# Reshaping a minibinder against an SCP2 domain-containing protein

We started with an 86-residue minibinder that rested its first two helices against an SCP2 domain-containing protein from Eubacteriales.

The target sequence, which may be one domain of that protein: MTFQDAFNEIKGIFSHANVQDYRGHLAIQVTMTGEGGGTFYIEFSDGNVAIEPYDYNDHDVWFISDTNDFLQIARGEMNVVAAYTVGKVRVEGDLGKASEIQRLVGWTRH

The starting design: SREAEEMLDEYFEMLRDMVDEGAPLIAIERLLKVIRDVFRNGGVPITEEVMELVKFIQEIIEMIEDESASREEIKELLEELIERYQ

This is the structural model for those sequences.
Amino acid sequence: MTFQDAFNEIKGIFSHANVQDYRGHLAIQVTMTGEGGGTFYIEFSDGNVAIEPYDYNDHDVWFISDTNDFLQIARGEMNVVAAYTVGKVRVEGDLGKASEIQRLVGWTRH
Amino acid sequence: SREAEEMLDEYFEMLRDMVDEGAPLIAIERLLKVIRDVFRNGGVPITEEVMELVKFIQEIIEMIEDESASREEIKELLEELIERYQ
């Protein structure tokens, strides 16, 4: 699996996030390691989402994980908080703001 | 907000399970940091009770990081924290 394949799937998932009523700003840096790894950002802002394969230097939250683990989280197949506690995902920054991701994407429904 | 409260309820249930199962202190610390940051920044009204809970959570985190308390002492503090939330 290439980075482009993984990124395109993630972008498709996050493009459908429930942002209609979102009026805040949340910037998420993602670094995926291993096969298909790379860096991208997700930005939620005033009812919009942008997902681009670039750094977001002033991010609120930074997720670091193996590519396959992040794909499972993005697909809703793995609980992100549980993954964080056991060390499958490293998360740095504002964890309170990170919890908004769960609501916008529905990750906590596992 | 209601969403933040629902997440906190879930996280405290996870914390109870981890304490009962004897999870590694590093995993407990990570969950405590999530809970702390939801109280601080996750849309929860800042009350005196919330500020006191955050302070208590932060003290437990520091005890784990500093290795300044035994596992049994940490367990007792976590049980008190869970009881205060309920």

Along the binder's first helix, Glu3 formed a salt bridge with target Arg103, and Met7 lay against Ser99. Binder Tyr11 and Met14 covered target Val81, with the tyrosine also hydrogen bonding to Gln102. On the second helix, Ala27, Arg30, Leu31 and Val34 gathered around target Tyr84 and Thr85, while binder Asp37 and Asn41 reached target Asp94 and Leu95.

All the structures and effects here were predicted and scored at the interface by computation, not measured.

## A27P

The first design, A27P, scored about the same as the start. Proline leaned on target Thr85 just as alanine had, and binder Met18 settled against that threonine too. This brought no clear advantage, so the starting design remained the current lead.

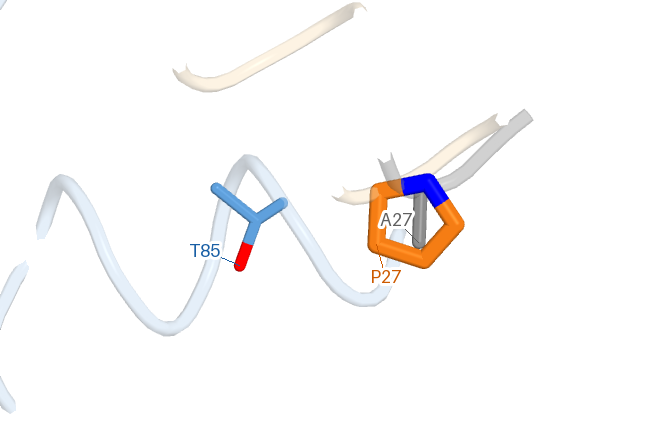
A27P is shown beside target Thr85, with the old side chain in gray, the new one in orange and the target in blue. The close-ups each come from a single predicted structure, whose polar contacts are dashed; the description keeps to bonds found in a majority of the models.

## K33E

The substitution K33E was predicted to be harmless, but was not kept. On the second helix, lysine had only grazed target Leu95, whereas glutamate hydrogen bonded to Tyr84. Binder Met18 gained contact with target Thr85, but binder Asp37 lost its bond to the Leu95 backbone, so the changes may have cancelled out.

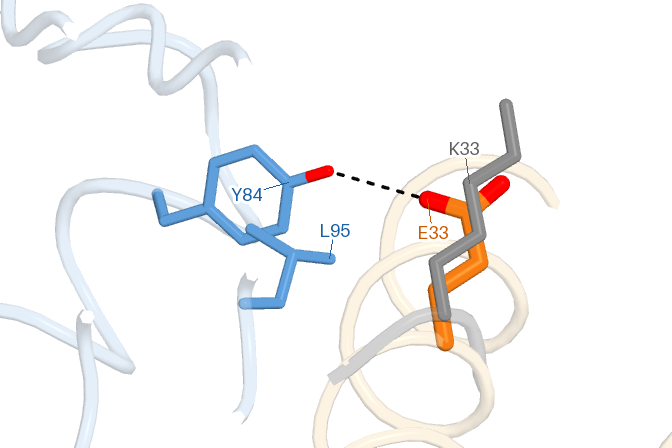
K33E is shown with target Tyr84 and Leu95.

## R30Y

R30Y scored far below the current lead. The arginine had lain against target Tyr84 and Thr85 and hydrogen bonded to the Thr85 backbone. With tyrosine, the binder could not be placed reliably, so there were no new contacts to interpret.

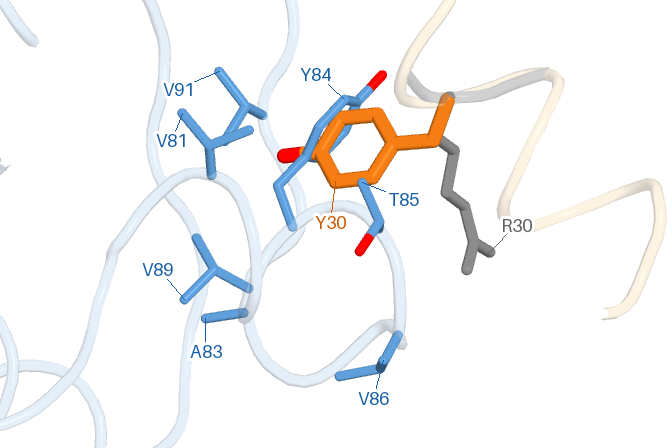
R30Y is overlaid on the earlier pose, near target Tyr84, Thr85 and Val86.

## R30M

With R30M, predicted affinity was far lower, and again no trustworthy pose emerged. Methionine is long and flexible like arginine, but its side chain has no charge and cannot donate a hydrogen bond. This suggested that the site needed more than a greasy chain.

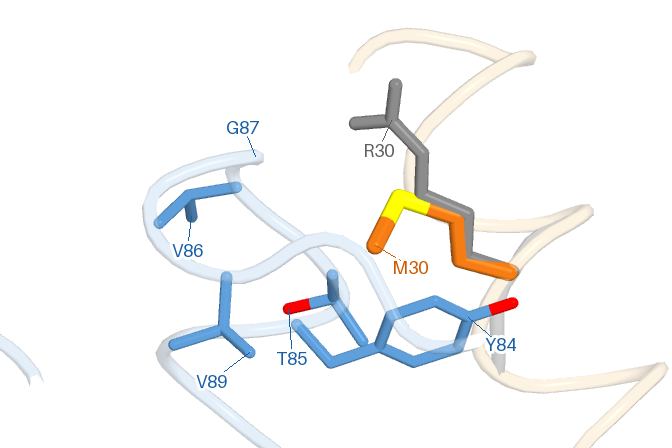
R30M is overlaid on the earlier pose, near target Tyr84, Thr85 and Gly87.

## M7Y and E10D

The design combining M7Y and E10D was predicted to bind more tightly and became the current lead. Where methionine had touched target Ser99, Tyr7 lay against Gln102 and Arg109. Binder Glu10 had hardly reached target Asn79, but Asp10 formed a salt bridge with Arg109 and touched His110. Binder Glu6 also paired with Arg109.

The first helix thus met a target loop arginine with an aromatic ring and negative charges, both natural partners for it. Because the substitutions arrived together, neither could take the credit alone.

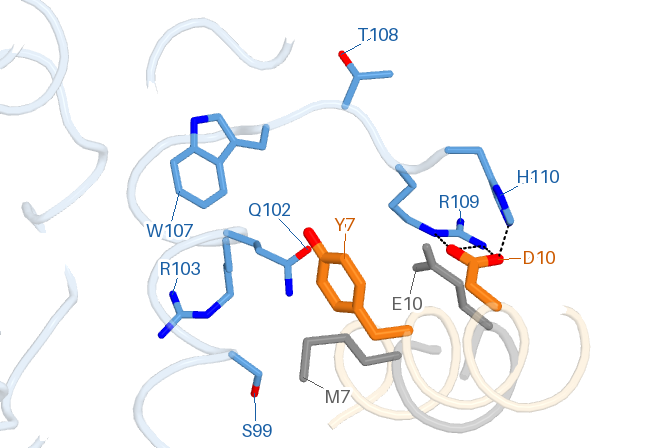
M7Y and E10D are shown with target Ser99, Gln102, Arg109 and His110.

## Y11H

Y11H was predicted to be harmful. Histidine still touched target Val81 but lacked tyrosine's hydrogen bond to Gln102, probably because it was too short. The losses spread along the helix: binder Tyr7 left target Gln102 and Arg109, and binder Glu6 lost its salt bridge.

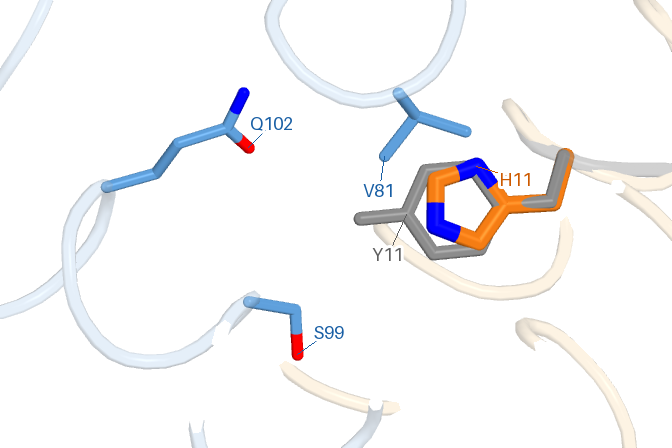
Y11H is shown with target Val81, Ser99 and Gln102.

## V34F

V34F scored above the current lead and was carried forward. Valine had touched target Tyr84, while phenylalanine reached Val81, Leu95 and Ser99. The larger ring plausibly filled a mostly hydrophobic space between the target's helices.

Elsewhere, binder Tyr7 gained a hydrogen bond to the backbone of target Trp107, and binder Asn41 met target Gly96. Binder Asp37 lost its bond to the Leu95 backbone but also escaped the like charge of target Asp94.

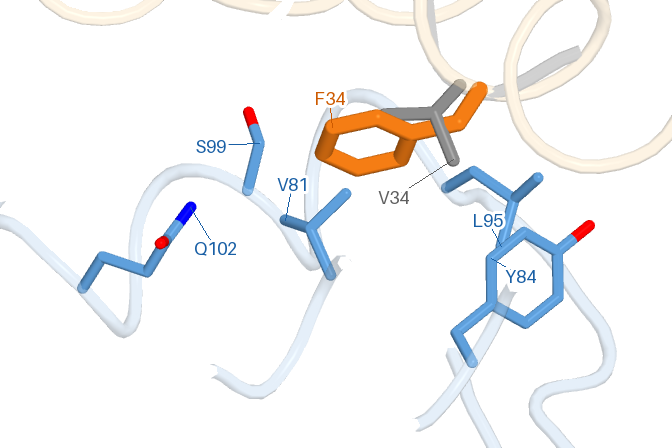
V34F is shown among target Val81, Tyr84, Leu95 and Ser99.

## E3L

The predicted effect of E3L was negative. Glutamate had rested against target Arg103 and paired with its charge, whereas leucine found no lasting partner. Binder Glu6 also lost a backbone hydrogen bond with target Arg109, and binder Phe34 slipped off target Leu95. A hydrophobic side chain seemed a poor match for this charged spot.

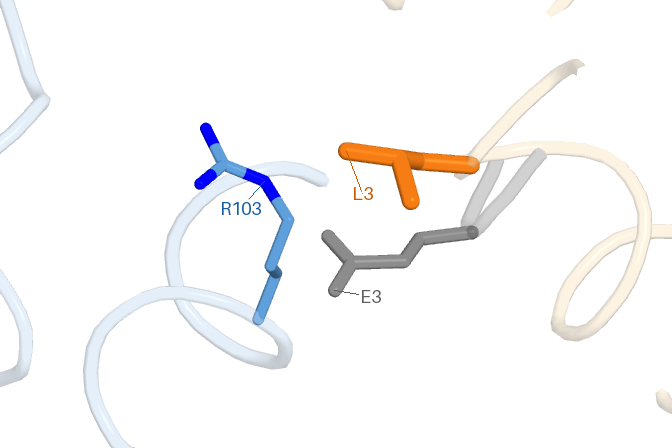
E3L is shown beside target Arg103.

## Y11Q

The Y11Q design was predicted to bind far more weakly. Like histidine, glutamine kept contact with target Val81 but missed the bond to Gln102. Binder Glu3 lost its salt bridge, and Glu6 and Tyr7 lost hydrogen bonds to the target loop, although Tyr7 picked up target Ser99. Both replacements suggested that Tyr11 helped seat the whole first helix.

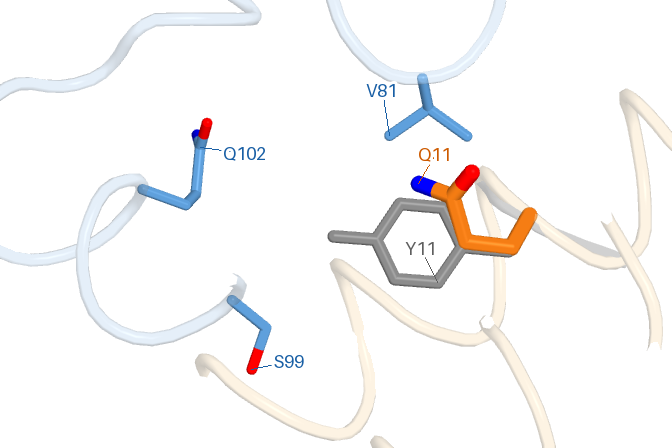
Y11Q is shown with target Val81, Ser99 and Gln102.

## E6W and N41R

Together, E6W and N41R scored below the current lead. Tryptophan lay against target Arg109 and kept the backbone hydrogen bond, but gave up glutamate's salt bridge. Binder Arg41 kept asparagine's contact with target Gly96, reached Lys97 and formed a salt bridge with Glu100.

Meanwhile, binder Tyr7 and Asp10 lost their links to target Trp107 and His110. Losses at that loop may have outweighed the gains, though neither substitution was tested alone.

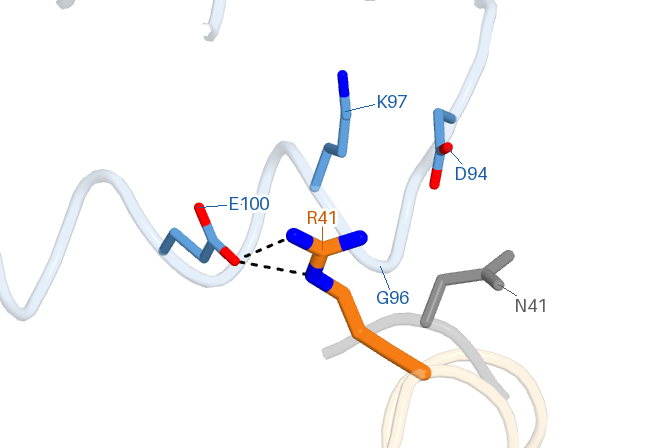
N41R is shown with target Asp94, Gly96, Lys97 and Glu100.

## E3Q

E3Q left predicted affinity essentially unchanged, and the current lead stood. The salt bridge to target Arg103 disappeared, as did binder Asp10's contact with target His110, but glutamine still rested against the arginine. Set beside leucine, this suggested that a polar side chain staying in contact mattered more than the charge.

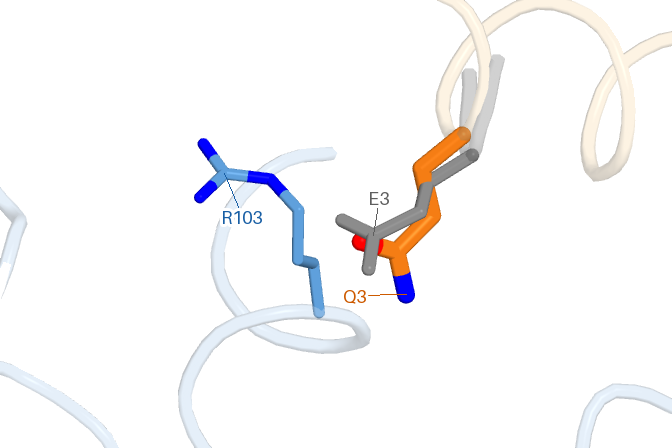
E3Q is shown beside target Arg103.

## R30S

R30S was predicted to be very harmful. Serine still touched target Tyr84 and Thr85, but made no hydrogen bond to the Thr85 backbone. Distant contacts went too, including binder Glu3's salt bridge. Since tyrosine, methionine and serine all fared badly, arginine's combination of reach and a charged, hydrogen-donating tip was probably what counted.

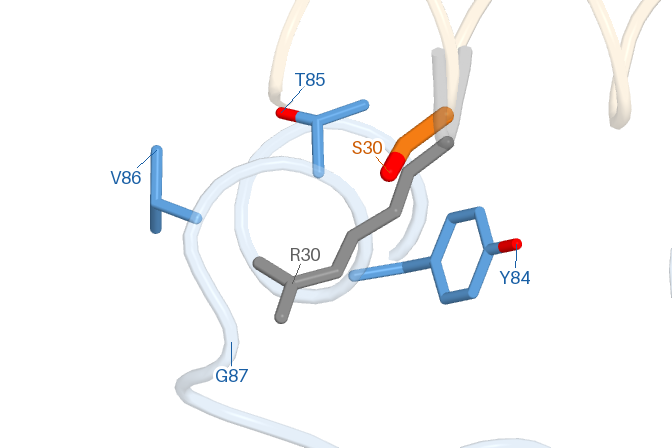
R30S is shown with target Tyr84, Thr85, Val86 and Gly87.

## Y7H

Predicted affinity was lower with Y7H. In the current lead, tyrosine spanned target Gln102, Arg103 and Arg109 and hydrogen bonded to the Trp107 backbone. Histidine retained only Arg109, and binder Glu6 and Asp10 loosened their hold on the loop. The smaller ring apparently could not bridge the target's helix and loop.

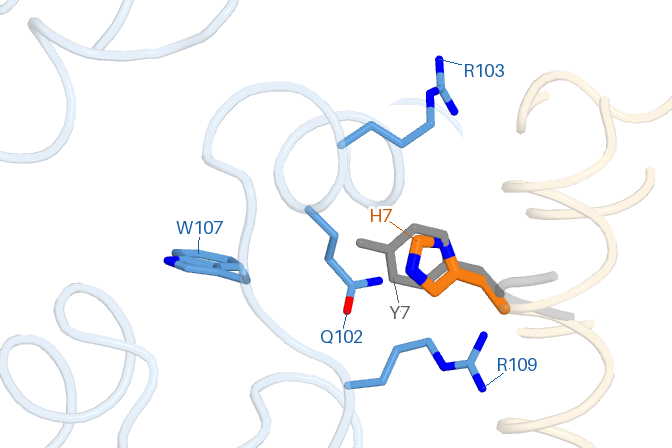
Y7H is shown with target Gln102, Arg103, Trp107 and Arg109.

## Y7E

Y7E also scored below the current lead. Glutamate exchanged tyrosine's broad contacts for a salt bridge with target Arg103, while binder Glu3 and Glu6 lost their own salt bridges. Another acid on this already acidic stretch may simply have competed with its neighbours.

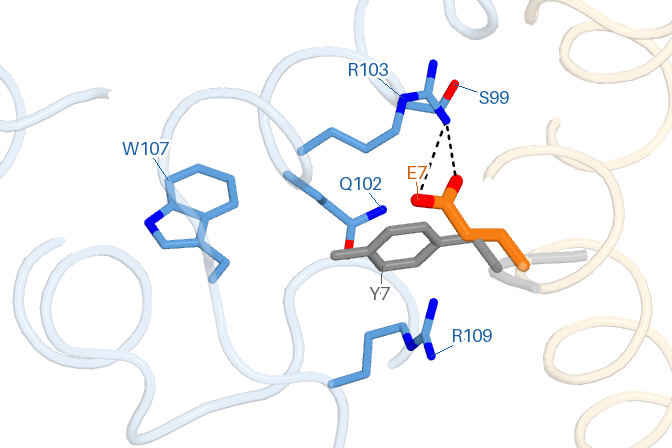
Y7E is shown with target Gln102, Arg103, Trp107 and Arg109.

## D10E

Restoring the original residue with D10E had a neutral predicted effect, and Asp10 stayed. Glutamate touched target Arg109 without aspartate's salt bridge, and hydrogen bonded to the His110 backbone instead. Either acid served in this background, which pointed to Tyr7 as the likelier source of the earlier joint gain.

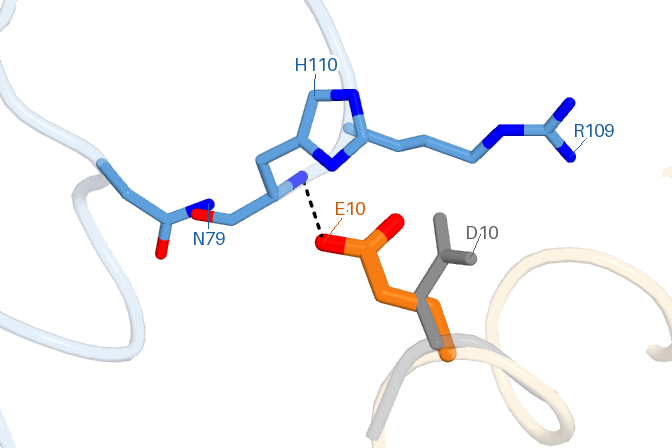
D10E is shown with target Asn79, Arg109 and His110.

## D10N and D37Y

The design with D10N and D37Y scored far below the current lead. Binder Asp10 had paired with target Arg109, and binder Asp37 had rested on target Leu95. The new design had no dependable pose, so contacts could not tell us whether the lost charges, the bulky ring or both were responsible.

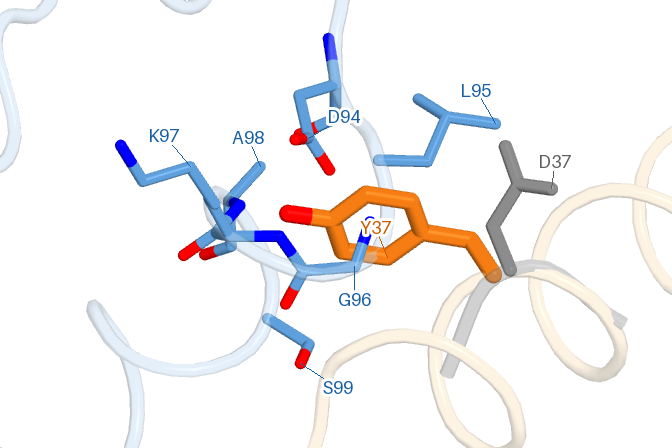
D37Y is overlaid on the earlier pose, near target Asp94, Leu95 and Gly96.

## M18F

M18F scored level with the current lead and was not adopted. From the first helix, phenylalanine settled against target Thr85, which methionine had only brushed. Binder Asp10 and Asn41, however, lost touch with target His110 and Gly96, perhaps offsetting that gain.

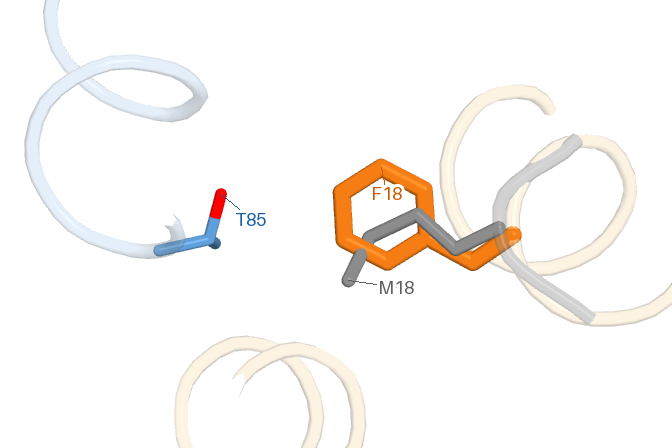
M18F is shown beside target Thr85.

## A27E

With A27E, predicted affinity was higher, and this design became the current lead. Alanine had by then only skimmed target Thr85, whereas glutamate lay along both Thr85 and Val86. Binder Met18 also met Thr85, and binder Arg30 added a backbone hydrogen bond with target Tyr84. In exchange, binder Tyr7, Asp10 and Leu31 lost their respective links to target Trp107, His110 and Thr85.

The glutamate formed no salt bridge with the target, so its length may have mattered more than its charge.

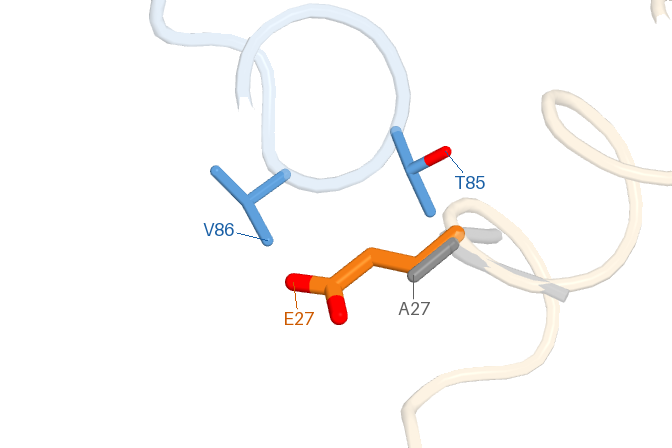
A27E is shown with target Thr85 and Val86.

## F34L

The predicted effect of F34L was strongly negative. Phenylalanine had touched target Val81, Tyr84, Leu95 and Ser99, and leucine kept only Val81 and Leu95. Binder Asp10, Met18 and Asn41 also lost packing, although Leu31 regained some. As with the original valine, hydrophobic character without the broad ring seemed to leave this space underfilled.

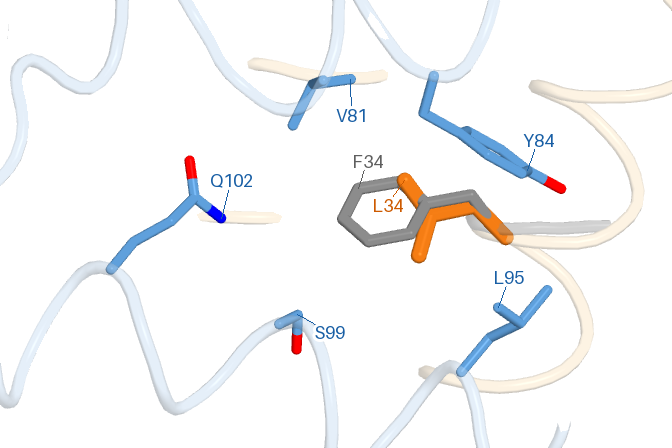
F34L is shown among target Val81, Tyr84, Leu95 and Ser99.

## M7Y, E10D, V34F and A27E together

The best design carried M7Y, E10D, V34F and A27E. It scored far above the start, and its interface was predicted with confidence.

Its sequence: SREAEEYLDDYFEMLRDMVDEGAPLIEIERLLKFIRDVFRNGGVPITEEVMELVKFIQEIIEMIEDESASREEIKELLEELIERYQ

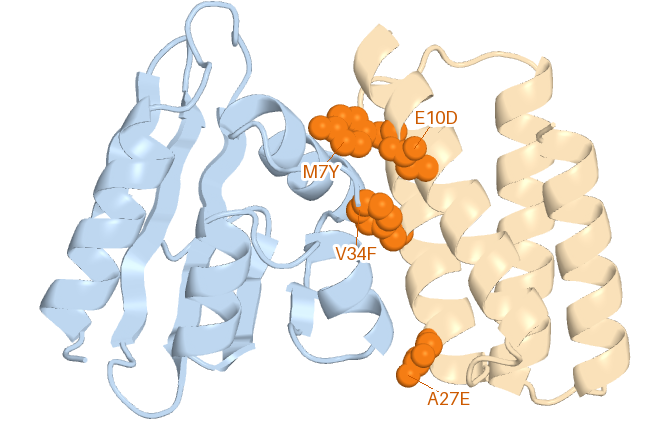
The whole final complex is shown with the target in pale blue, the binder in pale orange and the M7Y, E10D, V34F and A27E side chains as orange spheres.

So what did this target want from a binder? On the binder's second helix, the predictions favored arginine at position 30, bonded to the backbone of target Thr85, and phenylalanine at 34, spread across target Val81, Tyr84, Leu95 and Ser99. They also preferred glutamate's reach at 27, beside target Thr85 and Val86.

On the first helix, they favored tyrosine at 11, linking target Val81 and Gln102, and tyrosine at 7, bridging target Gln102 and Arg109. There was more freedom facing the target's arginines, where binder position 3 accepted glutamate or glutamine and position 10 accepted either acid.

The predictions argued against replacing binder Arg30, shrinking the aromatic side chains at 7, 11 or 34, or putting leucine at 3. They also disfavored E6W with N41R, and D10N with D37Y, as pairs. A new salt bridge was no guarantee of a better design when established contacts were lost along the way.